# A minibinder against an ArsR-type helix-turn-helix protein

Target, a bacterial HTH arsR-type domain-containing protein: MKYPSLPHAHDVQADLESIESGLCQAERFETVAELFKQLSDTTRLRIFWLLCHTEQCVINISALMEMSSPAVSHHLRVLRSCGLIVSRREGKEVYYRAADNPQAQLLHKTTEQVMAIACPE

Starting minibinder, 93 residues: GRAEIRRLARELLDAAREALRISRDPGSSRDERYSAYDIVMYYFDQLSNAVGGAPAELEAALDQSYADDDAEAMLAVAERHVRLVREQLRRER

Predicted starting complex, target first:
Amino acid sequence: MKYPSLPHAHDVQADLESIESGLCQAERFETVAELFKQLSDTTRLRIFWLLCHTEQCVINISALMEMSSPAVSHHLRVLRSCGLIVSRREGKEVYYRAADNPQAQLLHKTTEQVMAIACPE
Amino acid sequence: GRAEIRRLARELLDAAREALRISRDPGSSRDERYSAYDIVMYYFDQLSNAVGGAPAELEAALDQSYADDDAEAMLAVAERHVRLVREQLRRER
């Protein structure tokens, strides 16, 4: 048997040592899972997507989403805590936009690609 | 560092006091109050990120004060957050 450490002896072509090494990096999977979890909420995903295309204050996001400002603000705090959006203060307003980092760019692209596949219309 | 955390704490309290002043102005609009609350939320989050987070119950109280349009409650939450942050800094010396 090529892979005696597994309960079932299958003729597997995969490199089991590399797979086991990857699985031992549990913290990396937890980091990735947390990012996906933050976007598993439909409303929060829509707000993230909006901010990938425009920079807006809470009042405008509230109008566009047809939501209360407190509810929007809650979602914005969650998105900022996981590094997917950034904010800046200008005068009496705070503006939000998607962060310019690889994670936010990838999740934006993934969202659009999954929409195209799952909802082709 | 500690200097940035102290600056953010001051900004948070200043924002919360300004929101209270606006809320007490009979000429203020809801949009003006919400804009002021959003500045409080901004500094609360900045301070929280700088110190590694805030207790979940404090975040919930912040959200509730915003939803209630209650600038006095919001200031109390901001003051509580700053006190906890200052206590944390003292323990880490």

The site on the target had a helical part, comprising V58, I59, S69, P70, S73, H74, R77 and R80, and a strand-and-loop part running from S87 to V94. With its arginines and K92, the surface was rich in positive charge. The binder met it with helix 2, from D31 to D45, and with D63 and Y66 of helix 3.

All structures and binding effects described here were computed, not measured. Each round altered the working design, the highest-ranked variant up to that point, and was compared with it.

## Facing target P70 to R80

Round 1 combined binder changes D45→G in helix 2 and A67→Y in helix 3, and binding was expected to weaken. D45 had formed a salt bridge with target R80, whereas glycine offered only a backbone hydrogen bond. Y67 settled against target P70, and binder N49 and E59 gained arginine contacts, but binder D31 and Y34 lost their contacts with target I59 and S69. Neither change could be blamed alone, and neither was kept.

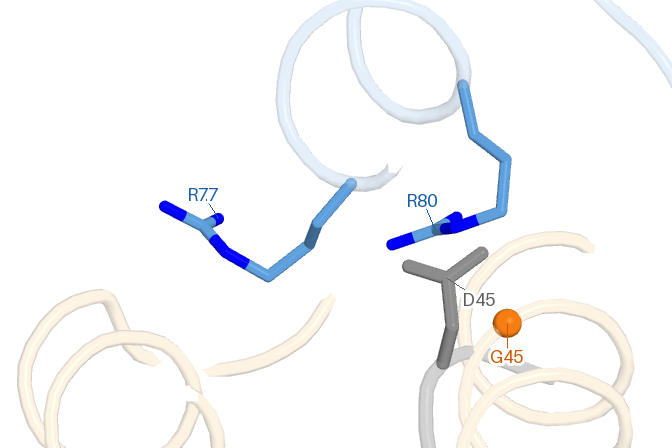
Binder D45→G near target R77 and R80, with the old side chain gray, the new one orange and target residues blue. Dashes in these pictures mark polar contacts in a single prediction; the description keeps to bonds found in a majority of the models.

In round 2, D63→K in binder helix 3 strongly disfavored predicted binding. D63 had hydrogen-bonded to target H74 and formed a salt bridge with R77. The variant could not be placed reliably, plausibly because lysine put a positive charge where the arginine had met a negative one. D63 stayed.

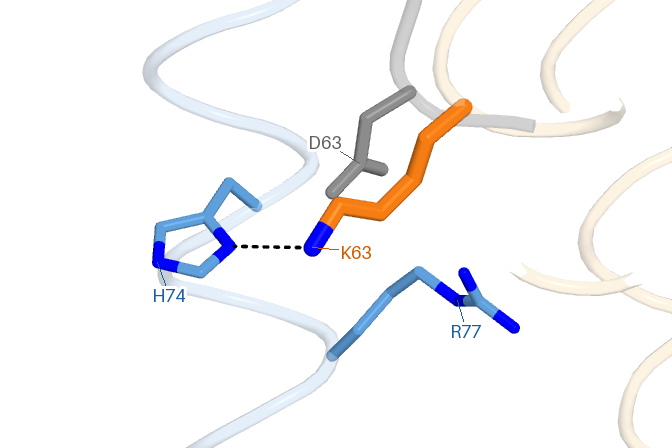
Binder D63→K with target H74 and R77.

Round 3 concerned D63→P in the binder, which greatly hurt modelled binding. Again no dependable arrangement emerged. Proline removed the carboxylate that had engaged target H74 and R77 and, lacking a backbone NH, may also have distorted helix 3. It was discarded.

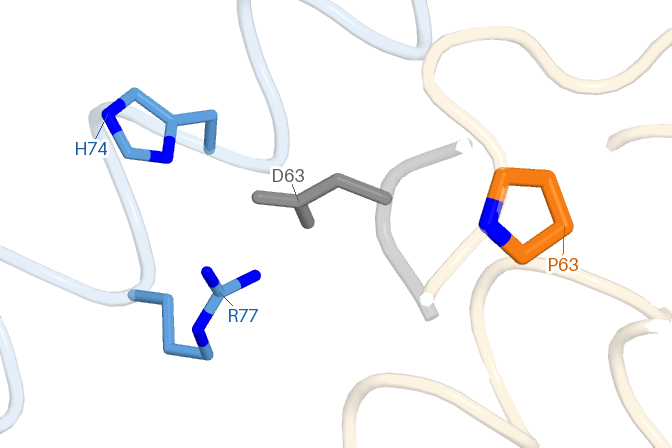
Binder D63→P, laid onto the earlier design's pose, with target H74 and R77.

## The middle of helix 2 and its neighbors

The round 4 variant, with M41→I and Y42→F in binder helix 2, had higher predicted affinity than the working design. M41 had only grazed target S73, R77 and R80, while I41 rested against R77. F42 preserved the tyrosine's contacts with target S87, R88, R89 and V94, suggesting that the hydroxyl was dispensable. Isoleucine may have suited the hydrocarbon stem of the arginine, but the two effects were not separated. Both changes entered the working design.

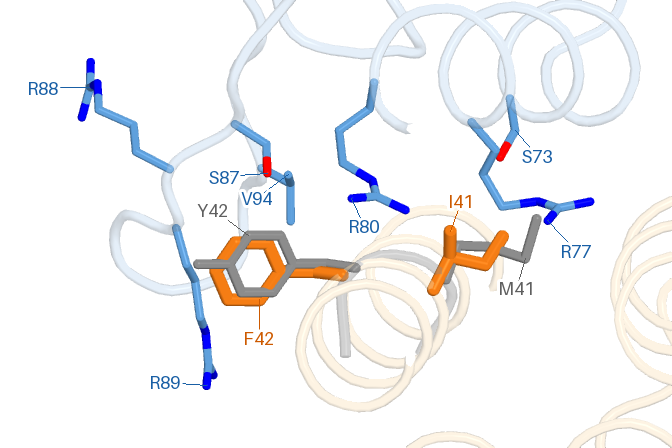
Binder M41→I and Y42→F with target S73, R77, R80, S87, R88, R89 and V94.

In round 5, binder changes D38→L in helix 2 and Y66→T in helix 3 were predicted to weaken binding sharply. D38 had touched target V58, and Y66 had lain across S69, P70 and S73. Threonine probably could not cover that patch as a ring did, but the complex was too uncertain to reveal new contacts or assign blame. Both were dropped.

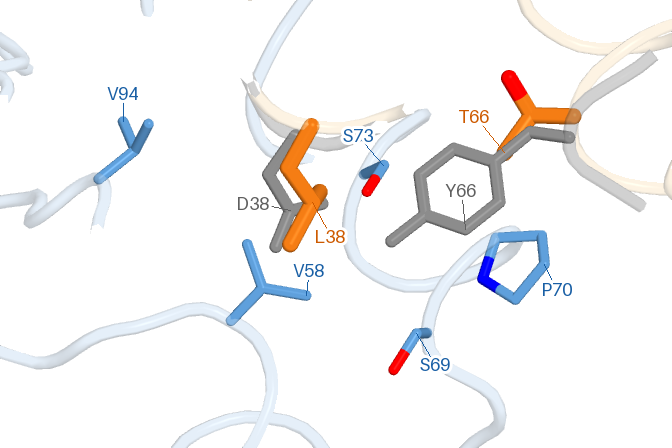
Binder D38→L and Y66→T with target V58, S69, P70, S73 and V94.

Round 6 placed I41→Q and A67→L in the binder, weakening computed binding. Q41 stayed against target R77 and added a hydrogen bond to S73, while L67 pressed on P70, which alanine had scarcely reached. These added contacts did not explain the decline. The working design kept I41 and A67.

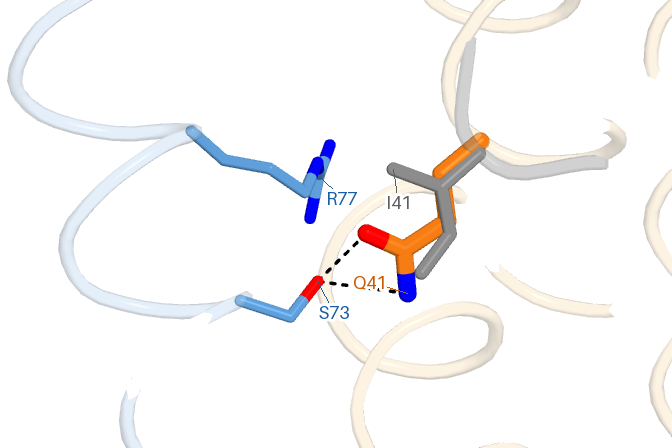
Binder I41→Q with target S73 and R77.

## Beside target S69 and P70

When Y34→Q was applied to binder helix 2 in round 7, binding was expected to weaken. The tyrosine had leaned on target S69 and P70, whereas glutamine only brushed S69, and binder D31 also lost touch with target I59. This single change suggested that the broad ring supplied packing that a flexible amide could not. Y34 was retained.

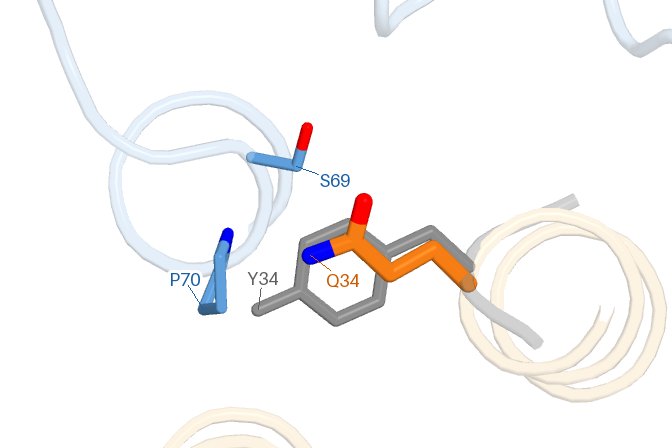
Binder Y34→Q with target S69 and P70.

## Around the target's arginines

In round 8, D45→E together with A67→L in the binder strongly disfavored predicted binding. E45 still lay against target R77 and R80 but lacked the aspartate's salt bridge to R80. L67 again made closer contact with target P70 than alanine had. Either change might have been responsible, and the pair was set aside.

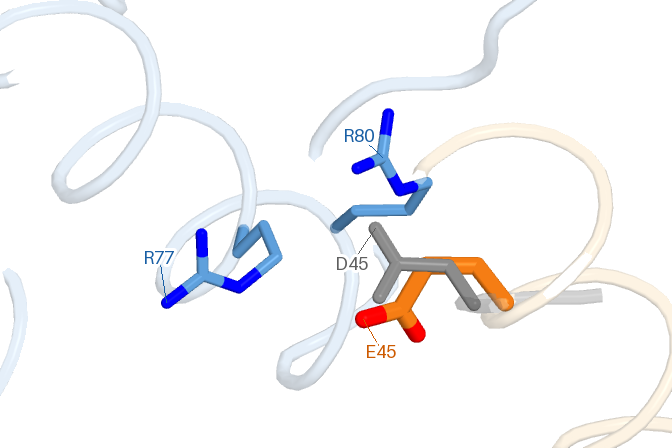
Binder D45→E with target R77 and R80.

Round 9 took binder D45→E by itself, and modelled binding hardly changed. This time glutamate preserved the salt bridge to target R80. Binder E59 gained a salt bridge to target R77, while binder I41 lost its contact there. Either acid therefore seemed acceptable at position 45, which implicated A67→L in round 8, at least in combination with glutamate. The working design kept D45.

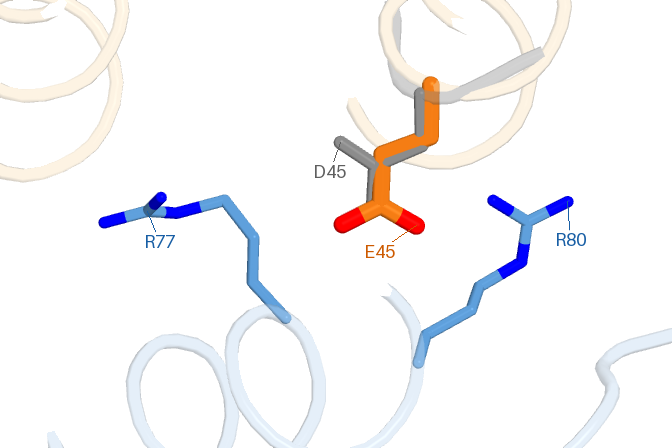
Binder D45→E beside target R77 and R80.

The round 10 binder, carrying I39→K in helix 2 and E59→W in helix 3, had far lower predicted affinity. I39 had nestled against target R89 and K92, and E59 had made a backbone hydrogen bond to R77. The variant had no trustworthy placement. Lysine may have been repelled by its basic neighbors, and tryptophan replaced an acid with a bulky ring, but their contributions remained unresolved. Neither was adopted.

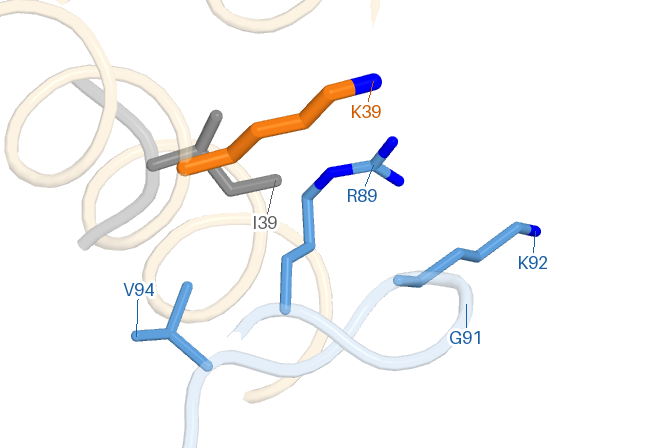
Binder I39→K with target R89, G91, K92 and V94.

In round 11, binder E59→D was predicted to strengthen binding. Aspartate kept the backbone hydrogen bond to target R77 and added a salt bridge to it, although binder D45 lost some packing against that arginine. Since the charge was unchanged, the benefit probably came from geometry, with the shorter side chain holding its carboxylate in a better place. D59 joined the working design.

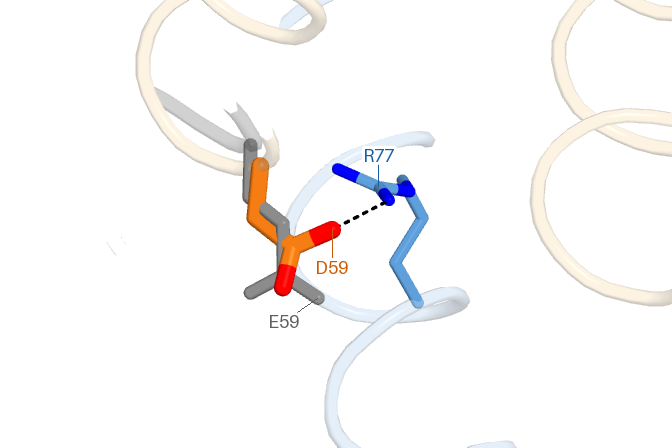
Binder E59→D with target R77.

Round 12 put I41→R in the binder, greatly weakening computed binding. Like isoleucine, the new side chain lay against target R77, but it brought a positive charge close to that residue's own. Binder D59 lost its backbone hydrogen bond to R77, and new contacts between binder D38 and target Y96 did not compensate. Repulsion was the likely cause, and I41 stayed.

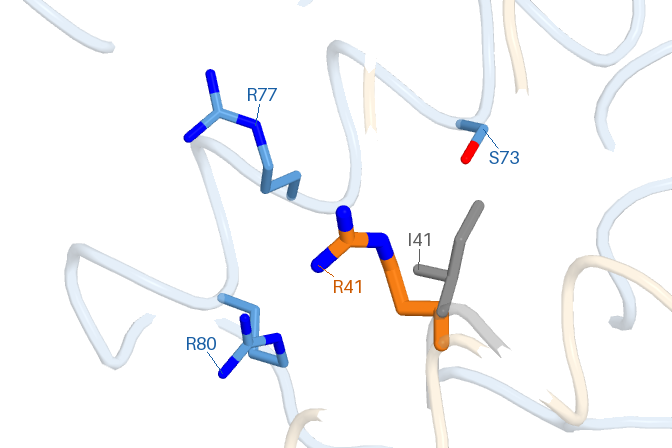
Binder I41→R with target S73, R77 and R80.

When S35→Q and D45→Q were applied to binder helix 2 in round 13, affinity was expected to fall. Q35 hydrogen-bonded to target E93, which serine had only skimmed in the working design. Q45 reached the backbone of target R77 with a hydrogen bond but gave up the salt bridges that D45 now made to R77 and R80. Binder Y34 also slipped off target S69. Losing the charge plausibly outweighed the new bonds, and neither change was kept.

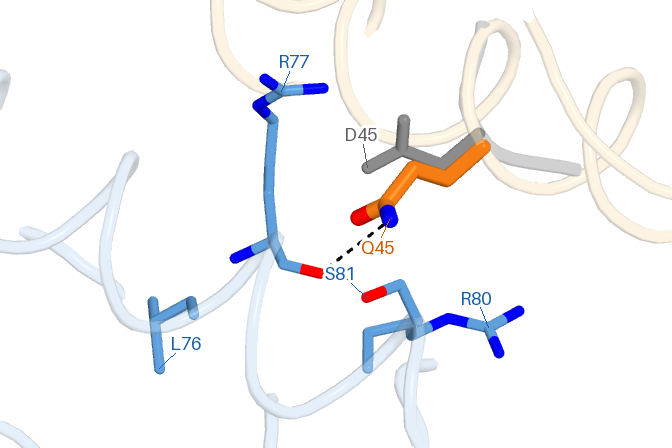
Binder D45→Q with target L76, R77, R80 and S81.

## Facing target V58, I59 and the strands

In round 14, D31→E and D38→M in binder helix 2 had a roughly neutral influence on predicted binding. E31 touched target I59 as aspartate had. M38 kept the contact with target V58 and exchanged V94 for S73 and Y96. Position 38 apparently did not require a charge, at least alongside E31, but the working design remained as it was.

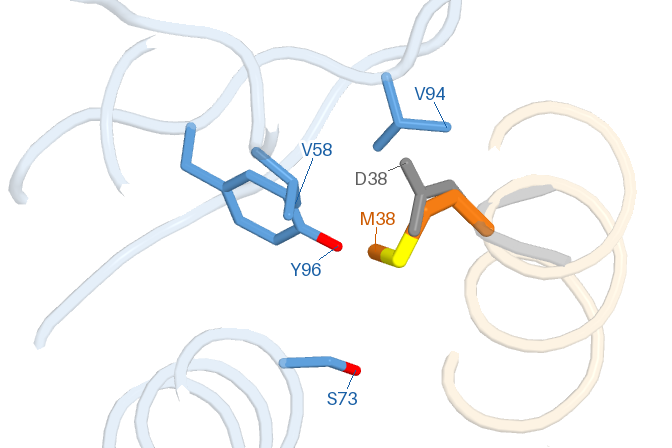
Binder D38→M with target V58, S73, V94 and Y96.

Round 15 turned to binder Y43→P, which hurt modelled binding. Tyrosine had both rested on target R89 and hydrogen-bonded to it. Proline made no lasting target contact and may have strained helix 2 as well. Binder D38 picked up contacts with target Y96, evidently too little to offset this, so Y43 was retained.

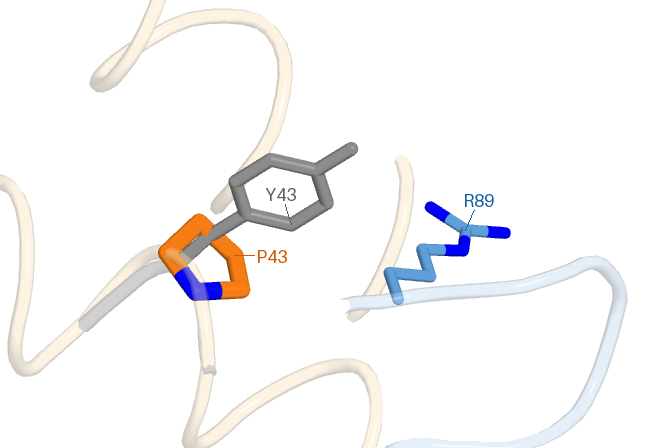
Binder Y43→P with target R89.

The round 16 binder, with F42→A and Y43→W, had lower predicted affinity than the working design. A42 still reached target R89 and V94 but no longer S87 or R88. W43 lay against R89 without the tyrosine's hydrogen bond. Binder Q46 gained a hydrogen bond to that arginine, while binder I39 lost contact with it. Reduced coverage of the strand probably contributed, though neither change was isolated. Both were dropped.

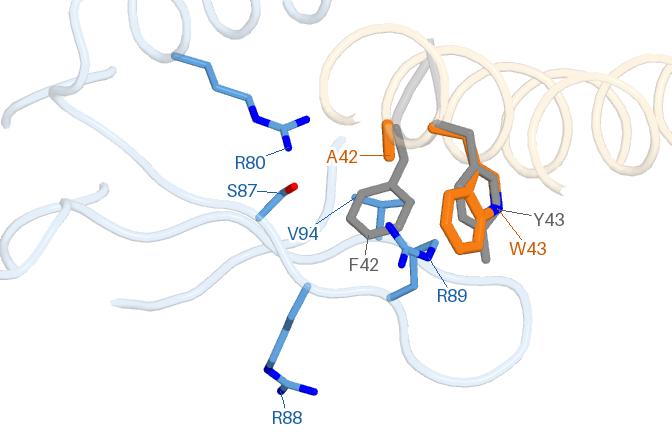
Binder F42→A and Y43→W with target R80, S87, R88, R89 and V94.

In round 17, binder changes Y34→Q and D38→H were predicted to weaken binding severely. Y34 had covered target S69 and P70, and D38 had sat against V58 and V94, but the variant's contacts could not be established. Y34→Q alone had done less damage in an earlier working design, so histidine may have added a penalty by fitting poorly beside the valines. The pair was discarded.

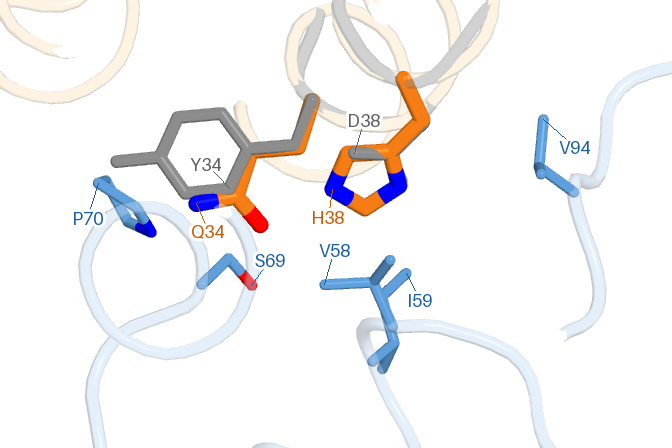
Binder Y34→Q and D38→H, laid onto the earlier design's pose, with target V58, I59, S69, P70 and V94.

## Beside target S73, H74 and R77

Round 18 introduced I41→Y and D63→N into the binder, weakening computed binding. Y41 touched target S73 as well as R77. N63 hydrogen-bonded to R77 but lacked the aspartate's salt bridge and its bond to target H74. Binder D59 lost its backbone bond to R77, while binder D38 gained contacts with target Y96. The result fitted a preference for an acid at position 63, although the bulkier Y41 could also have contributed. Neither change was kept.

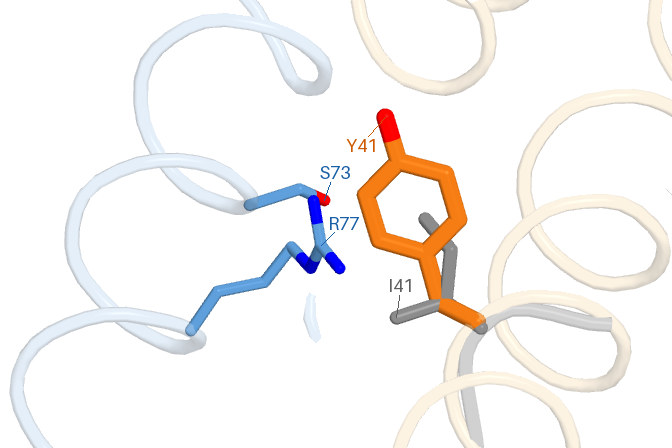
Binder I41→Y with target S73 and R77.

## The whole interface

The best design of the series carried M41→I, Y42→F and E59→D. It ranked far above the start in predicted binding, and its interface was modelled with confidence.

Final sequence: GRAEIRRLARELLDAAREALRISRDPGSSRDERYSAYDIVIFYFDQLSNAVGGAPAELDAALDQSYADDDAEAMLAVAERHVRLVREQLRRER

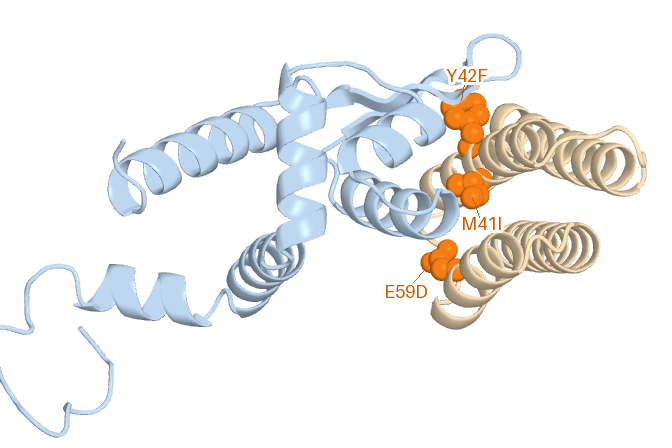
The final complex, with the target pale blue, the binder pale orange and side chains that differ from the start as orange spheres.

The predictions favored acidic binder side chains at positions 45, 59 and 63, gathered around target R77, with D45 also engaging R80 and D63 engaging H74. Aspartate outperformed glutamate at 59, while either served at 45. Between these acids and the rest of the interface, the preferred design placed nonpolar I41 against target R77.

Aromatic binder residues supplied much of the favored packing: Y34 and Y66 around target S69 and P70, F42 across S87 to R89 and V94, and Y43 on R89, where it also made a hydrogen bond. Single changes supported Y34 and Y43, whereas the evidence for F42 and Y66 came from pairs. Binder I39 added nonpolar contact with target R89 and K92. Binder D31 and D38, beside target I59 and V58, tolerated joint replacement by glutamate and methionine.

The predictions disfavored variants that put positive charge beside the target's basic residues, neutralized the acids at 45 or 63, removed interface rings, or placed proline in the contacting helices. Every variant that enlarged binder A67 also ranked lower, though always with a second change. Matching charge and fitting the surface appeared to matter more than simply adding contacts.